User: The target is a SWIM-type domain-containing protein from Haloarculaceae: MAATADAGDVDLAALAQLDDRDVKALTEPMDIYADDPATRDEQVAVYNHGTRYVIDLVAETCTCPDMLHRRPDGGCKHCRRIQFLRGEREIPAGVDPDALDETLREHIDDGGDR

The starting antibody Fv is: VH: QVQLVQSGAEVKKPGASVKVSCKASGYTPTTNFFNWMRQAPGQGLEWMGWIFHNSKYTTYADKFQGRVTFTLDTSISTAYMELSRLRSDDTAVYYCAREDIESREQGFSYWGQGTLVTVSS VL: DVVMTQSPLSLPVTLGQPASISCRSSQSLVDSDDFNLLHWYLQKPGQSPQLLIYLASYRFSGVPDRFSGSGSGTDFTLKISRVEAEDVGVYYCMQDLHRPITFGQGTKLEIK

Where does it sit?

Model: The heavy chain (HC) meets the target around Tyr33, Tyr47 and Arg52, the light chain (LC) around Lys24, His69 and Lys77, and both reach Pro65. Numbering runs sequentially along each chain, and residues without HC or LC are the target's. All structures and binding changes here are predictions, not measurements.

User: Is a candidate with HC Pro29Trp, HC Gln106Ile and LC Ser32Gln better, worse or the same?

Model: HC Pro29 grazes Pro37, HC Gln106 hydrogen-bonds to Thr63's backbone, and LC Ser32 to Lys24 and Lys77. Predicted binding is worse, so the start remains the baseline. No reliable pose emerges to show why.

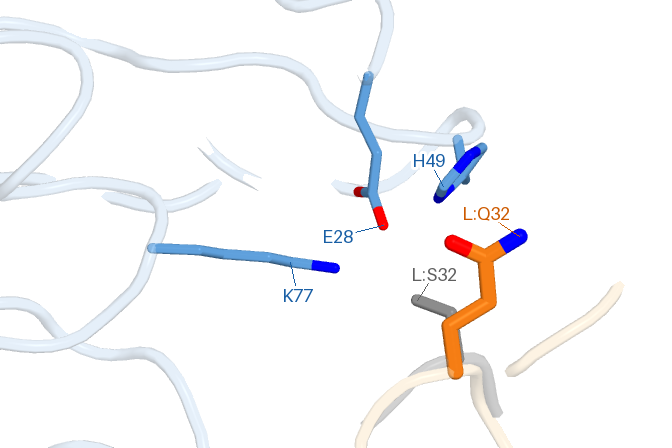
LC Ser32Gln near Glu28 and Lys77, with the old side chain gray, the new orange and target residues blue. Only one of the repeated predictions is pictured each time, with dashes for its possible hydrogen bonds; the discussion ignores those that don't recur across predictions.

User: Keep or cut HC Pro29Ser, HC Ile101Leu and HC Glu102Asp?

Model: HC Pro29 skims the target, HC Ile101 rests on Val54, and HC Glu102 forms a salt bridge with Arg40. Keep; predicted binding improves, making this the baseline. HC Ser29 grazes Ala38, HC Leu101 lies against Arg52, and HC Asp102 has no stable partner. The Arg40 bridge seems dispensable.

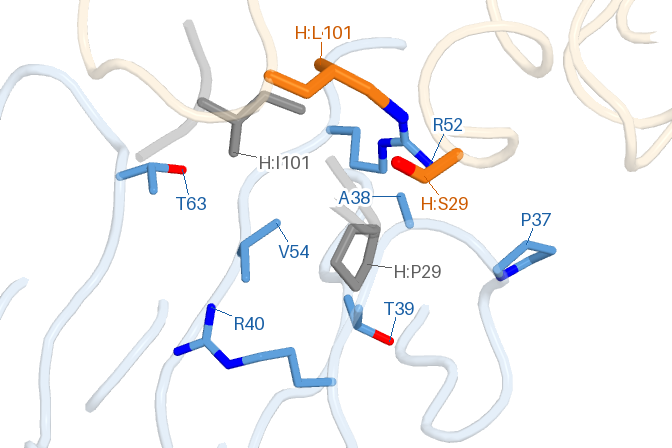
HC Ile101Leu and HC Pro29Ser near Ala38, Arg52 and Val54.

User: How do HC Tyr57Arg, LC Asp33Trp and LC Arg99Leu affect affinity?

Model: HC Tyr57 hydrogen-bonds to Asp31 and Tyr33, LC Asp33 pairs with Lys24 and Lys77, and LC Arg99 brushes His49. Predicted affinity drops sharply. The pose is uncertain, but removing an acid between two lysines is plausibly costly.

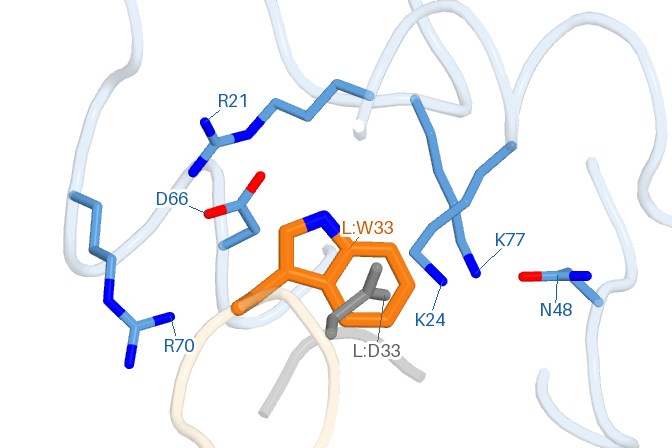
LC Asp33Trp near Lys24, Arg70 and Lys77.

User: Do HC Ser29Arg, LC Tyr58Asn and LC Arg99Leu raise binding?

Model: LC Tyr58 leans on His69, while the other two make only glancing contact. They don't; predicted binding falls steeply, with no dependable pose. Losing the ring against His69 may contribute.

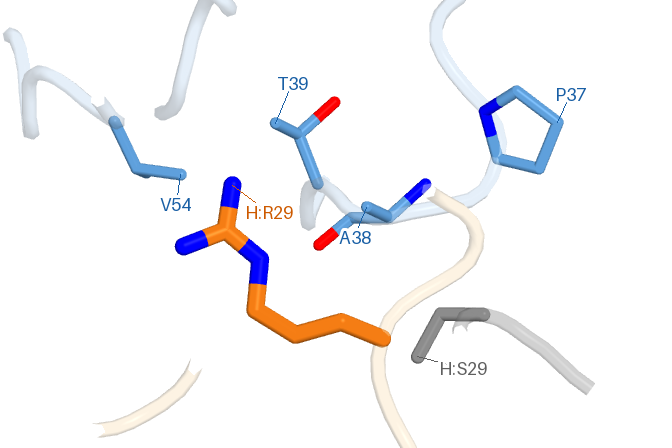
HC Ser29Arg overlaid on the baseline pose, near Pro37 and Ala38.

User: Are HC Asn54Tyr, HC Gln106Tyr and LC Ser32Asn a gain, a loss or neutral?

Model: HC Asn54 hydrogen-bonds to Tyr33, HC Gln106 touches Pro65, and LC Ser32 bonds to Lys24, Glu28 and Lys77. A predicted gain, and the new baseline. HC Tyr54 nestles against Tyr33, Asp36 and Tyr47, hydrogen-bonding to Asp35 and Asp36's backbone. HC Tyr106 covers Tyr53, Cys64 and Pro65 and bonds to Thr63's backbone. LC Asn32 retains only the backbone bond with Lys24. The tyrosines probably help by combining broad packing with hydrogen bonding, though neither is tested alone.

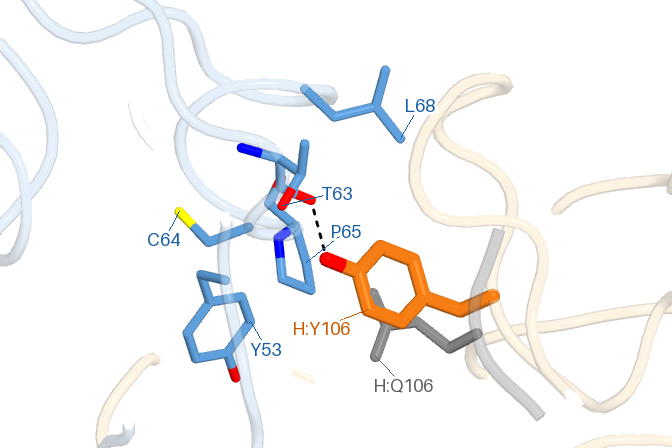
HC Gln106Tyr near Tyr53, Thr63 and Pro65.

User: Imagine adding HC Phe52Leu, HC Arg104Gln and LC Asp34Thr. How does affinity compare?

Model: HC Phe52 sits against Tyr47, HC Arg104 against Leu68, and LC Asp34 shares a backbone hydrogen bond with Arg70. Expected affinity is far below the baseline's. Without a trustworthy pose, lost aromatic packing on Tyr47 is only a guess.

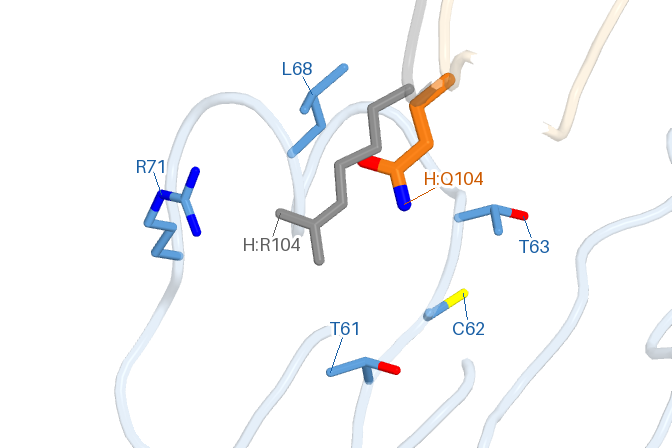
HC Arg104Gln near Leu68 and Arg71.

User: Is the candidate with HC Tyr57Lys, HC Glu105Ile and LC Asp96Ala better, worse or the same?

Model: HC Tyr57 contacts Asp31, Tyr33 and Tyr47, HC Glu105 grazes Leu68, and LC Asp96 has no lasting contact. Predicted binding is far worse and the pose unresolved. Lysine could complement Asp31, but probably cannot replace a ring among aromatic neighbours.

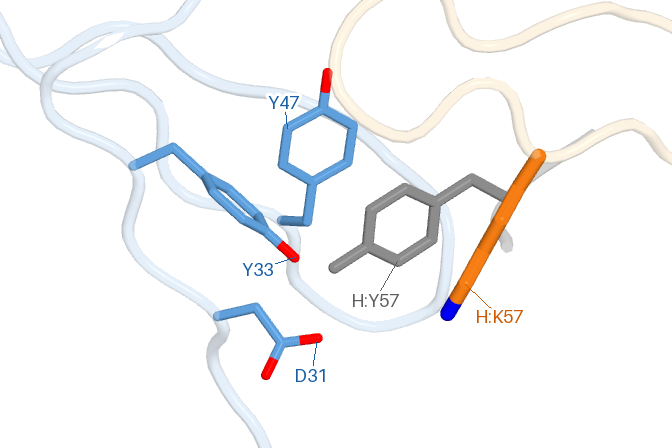
HC Tyr57Lys overlaid on the baseline pose, near Asp31, Tyr33 and Tyr47.

User: What's the call on HC Phe52Ser, HC Tyr57Lys and HC Glu105Ile?

Model: Both rings press on Tyr47, and HC Glu105 skims Leu68. Cut; modelled binding worsens greatly. No pose is convincing, perhaps because Tyr47 loses two partners at once.

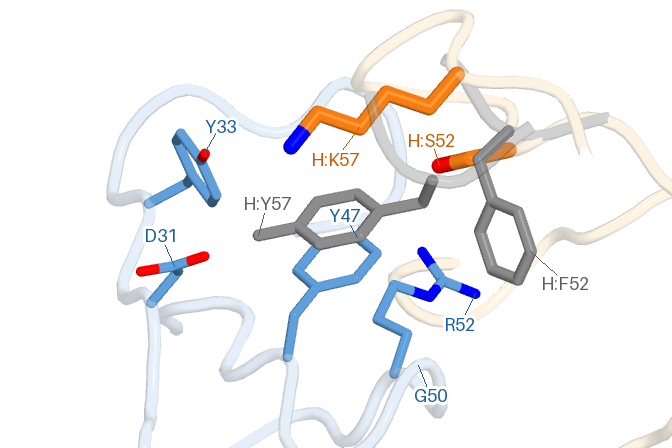
HC Tyr57Lys and HC Phe52Ser overlaid on the baseline pose, near Tyr33 and Tyr47.

User: Evaluate HC Asn32Tyr, HC Arg104Pro and HC Glu105Ile.

Model: HC Asn32 brushes Ala38 and Arg52, while HC Arg104 and, faintly, HC Glu105 touch Leu68. Computed affinity decreases sharply, without a settled pose. Proline restricts the backbone and might distort CDR-H3.

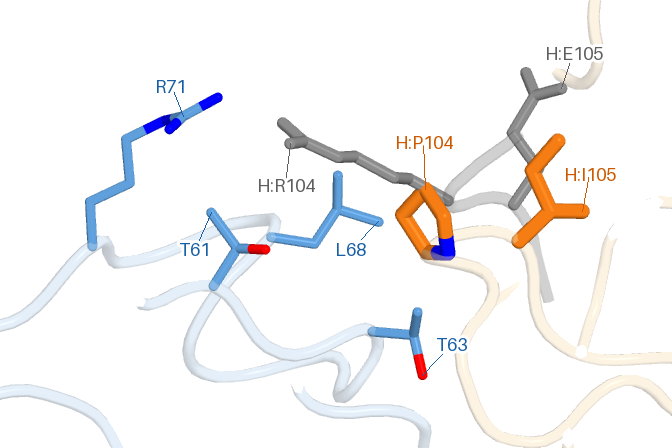
HC Arg104Pro and HC Glu105Ile overlaid on the baseline pose, near Leu68.

User: Do HC Asn32Phe, HC Tyr54Asn and HC Arg104Leu raise binding?

Model: HC Asn32 is peripheral, HC Tyr54 lies against Tyr33, Asp36 and Tyr47, and HC Arg104 meets Leu68. No, they greatly lower predicted binding. The new contacts are unclear, but undoing the recently gained tyrosine is a likely contributor.

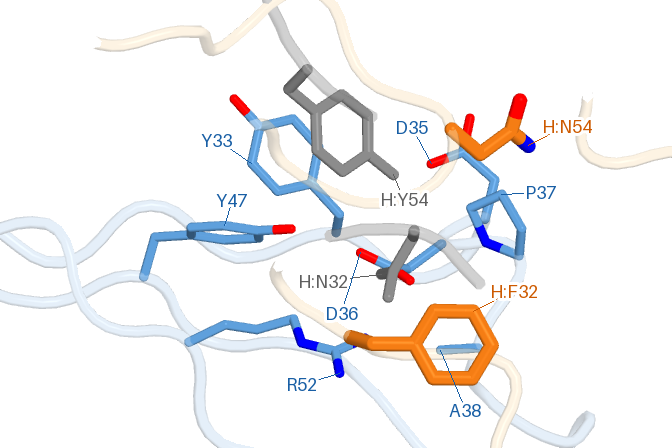
HC Tyr54Asn and HC Asn32Phe overlaid on the baseline pose, near Tyr33, Asp36 and Arg52.

User: Label HC Phe33Leu, HC Glu99Ser and HC Glu105Ile as gain, loss or neutral.

Model: HC Phe33 rests on Arg52, HC Glu99 has no regular target partner, and HC Glu105 grazes Leu68. A predicted gain, which becomes the baseline. HC Ile105 packs against Pro65, while HC Leu33 and HC Ser99 make no persistent contact.

Their neighbours shift too. HC Leu101 reaches Thr63, HC Tyr106 reaches Leu68, and HC Arg104 leaves Leu68 to hydrogen-bond with Gly50's backbone. HC Trp50 loses its packing on Gly50, as does HC Tyr57 on Tyr33. Shedding two acids may let CDR-H3 settle more snugly. HC Glu105Ile also appears in three losing candidates, so the accompanying mutations matter.

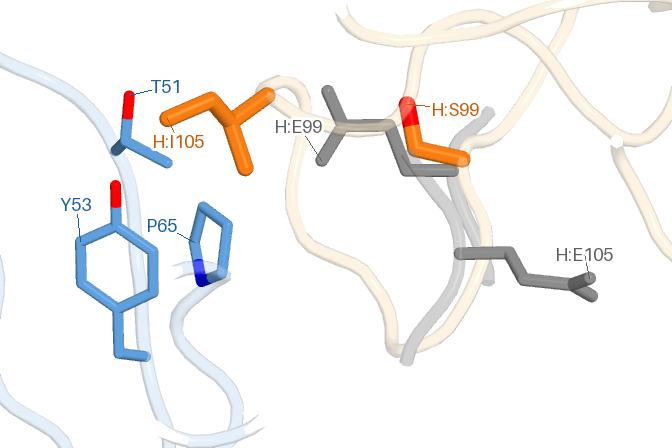
HC Glu105Ile and HC Glu99Ser near Tyr53 and Pro65, with the old binder overlaid on the new pose.

User: Suppose the only differences are HC Thr30Asn, HC Tyr54Lys and HC Tyr57Arg. How does affinity compare?

Model: HC Thr30 skims Pro37, both tyrosines touch Tyr47, and HC Tyr57 bonds to Asp31. Predicted affinity is much lower. HC Lys54 meets Pro37 and gains a salt bridge with Asp36, but HC Asn30 and HC Arg57 hold nothing steadily, and HC Leu101 leaves Thr63. Charge pairing apparently cannot replace the rings on this patch.

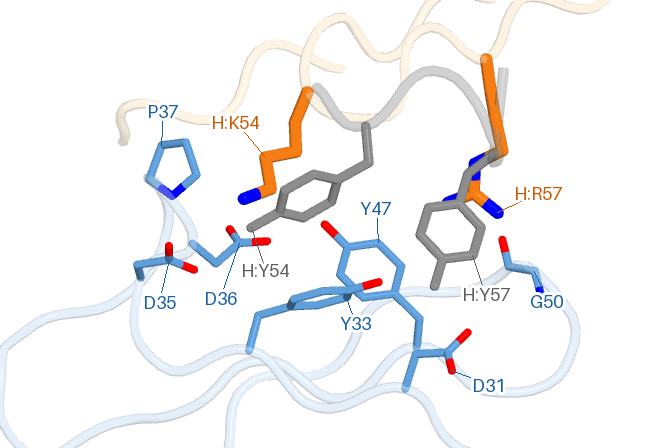
HC Tyr54Lys and HC Tyr57Arg near Asp31, Asp36 and Tyr47.

User: Is binding better, worse or the same with HC Phe52Met, HC Tyr54Phe and HC Ser103Asn?

Model: Both aromatics adjoin Tyr47, and HC Ser103 hydrogen-bonds to Arg52's backbone. It is predicted to be far worse, with no clear pose. Even these mild substitutions may upset a close fit.

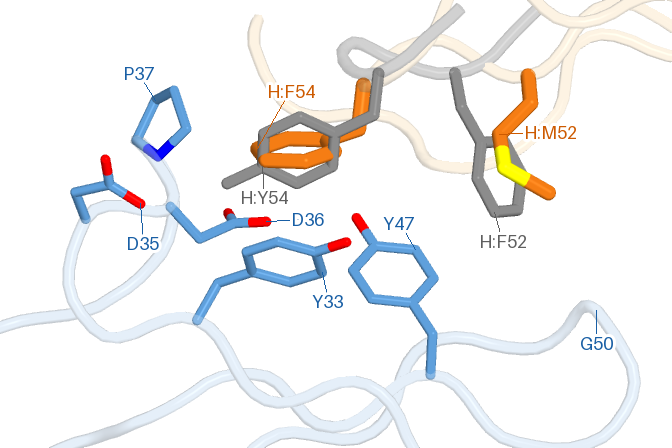
HC Tyr54Phe and HC Phe52Met near Tyr33, Tyr47 and Gly50.

User: Keep or cut HC His53Phe, HC Tyr54Leu and HC Lys56Gly?

Model: HC His53 touches Pro37, HC Tyr54 spans Tyr33, Asp36 and Tyr47, and HC Lys56 pairs with Asp31. Cut; predicted binding worsens. HC Leu54 reaches only Pro37, HC Phe53 and HC Gly56 disengage, and HC Arg104 loses its Gly50 bond. Lost aromatic packing and the missing salt bridge may both count.

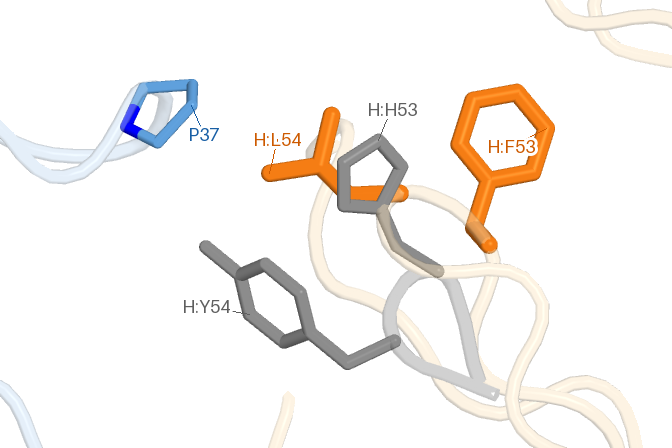
HC Tyr54Leu and HC His53Phe near Pro37, with the old binder overlaid on the new pose.

User: What do HC Arg104Thr, HC Tyr106Ile and LC Asp33Gln do to affinity?

Model: HC Arg104 bonds to Gly50 and Thr51, HC Tyr106 to the Thr63 and Cys64 backbone, and LC Asp33 bridges Lys24 and Lys77. Modelled affinity decreases greatly. HC Thr104 merely brushes Thr51, and HC Ile106 Pro65. LC Gln33 contacts Asp66, Arg70 and Lys77 but cannot form salt bridges. New contacts elsewhere, with Glu28, Asp35 and His69, apparently cannot offset the lost reach and charge.

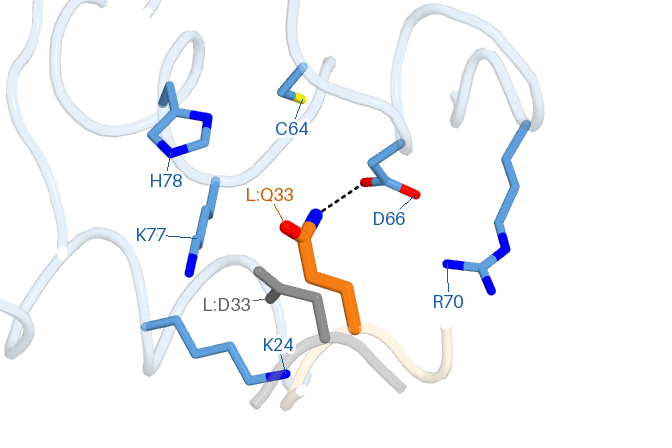
LC Asp33Gln near Lys24, Asp66 and Lys77.

User: Say whether HC Tyr57Met, HC Ser103Leu and LC Tyr54Phe raise binding.

Model: The existing residues hydrogen-bond to Asp31, Arg52's backbone and His69, respectively. The mutations don't; expected binding is far lower. The pose is unreliable, but each removes a hydroxyl, which may cost those bonds.

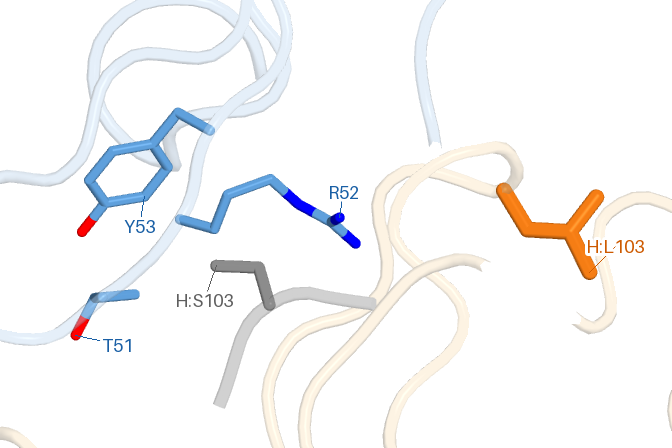
HC Ser103Leu overlaid on the baseline pose, near Arg52.

User: Are HC Phe52Trp, HC Asp102Trp and LC Tyr58Gln a gain, a loss or neutral?

Model: HC Phe52 touches Tyr47 and Gly50, HC Asp102 now forms a salt bridge with Arg52, and LC Tyr58 rests on His69. A large predicted loss, with no credible pose. Crowding by tryptophan and the lost charge pair are possible causes.

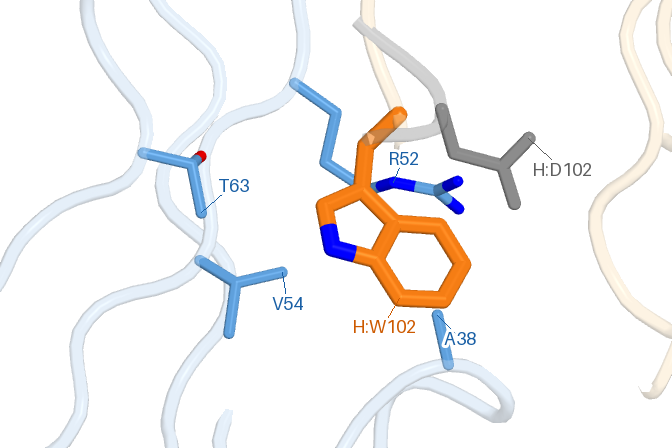
HC Asp102Trp near Arg52 and Val54.

User: Which design is best overall?

Model: The baseline reached with HC Phe33Leu, HC Glu99Ser and HC Glu105Ile, which also carries both earlier sets of accepted mutations. It is predicted to bind far better than the start, with a confidently modelled interface: VH: QVQLVQSGAEVKKPGASVKVSCKASGYTSTTNLFNWMRQAPGQGLEWMGWIFHYSKYTTYADKFQGRVTFTLDTSISTAYMELSRLRSDDTAVYYCARSDLDSRIYGFSYWGQGTLVTVSS VL: DVVMTQSPLSLPVTLGQPASISCRSSQSLVDNDDFNLLHWYLQKPGQSPQLLIYLASYRFSGVPDRFSGSGSGTDFTLKISRVEAEDVGVYYCMQDLHRPITFGQGTKLEIK

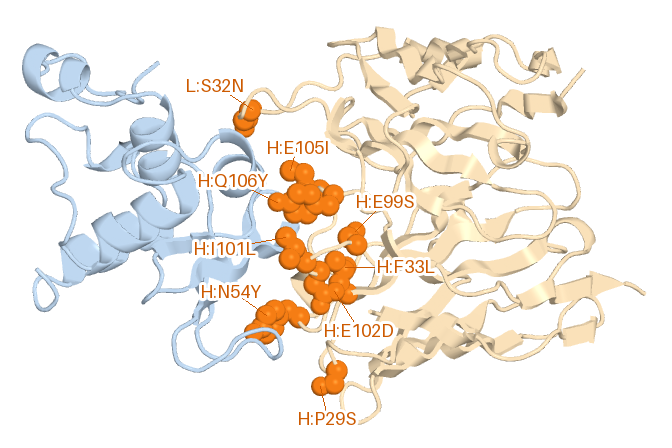
The final complex, with the target pale blue, the binder pale orange and changed side chains as orange spheres.

User: What does this target want from a binder?

Model: The predictions favor aromatics around Tyr47, namely HC Phe52, HC Tyr54 and HC Tyr57, with HC Lys56 pairing with Asp31. Around Pro65, they favor hydrophobic HC Ile105 and LC Phe35, plus HC Tyr106, which both packs and hydrogen-bonds. Along Gly50 to Arg52, they favor acidic HC Asp102, small polar HC Ser103 and the long hydrogen-bond donor HC Arg104. They also favor acidic LC Asp33 between Lys24 and Lys77, and LC Tyr54 and LC Tyr58 against His69.

They disfavor trading those rings for charged or aliphatic side chains, removing the paired acids, or enlarging HC Ser103. Because every candidate combines mutations, each single-residue preference remains an inference.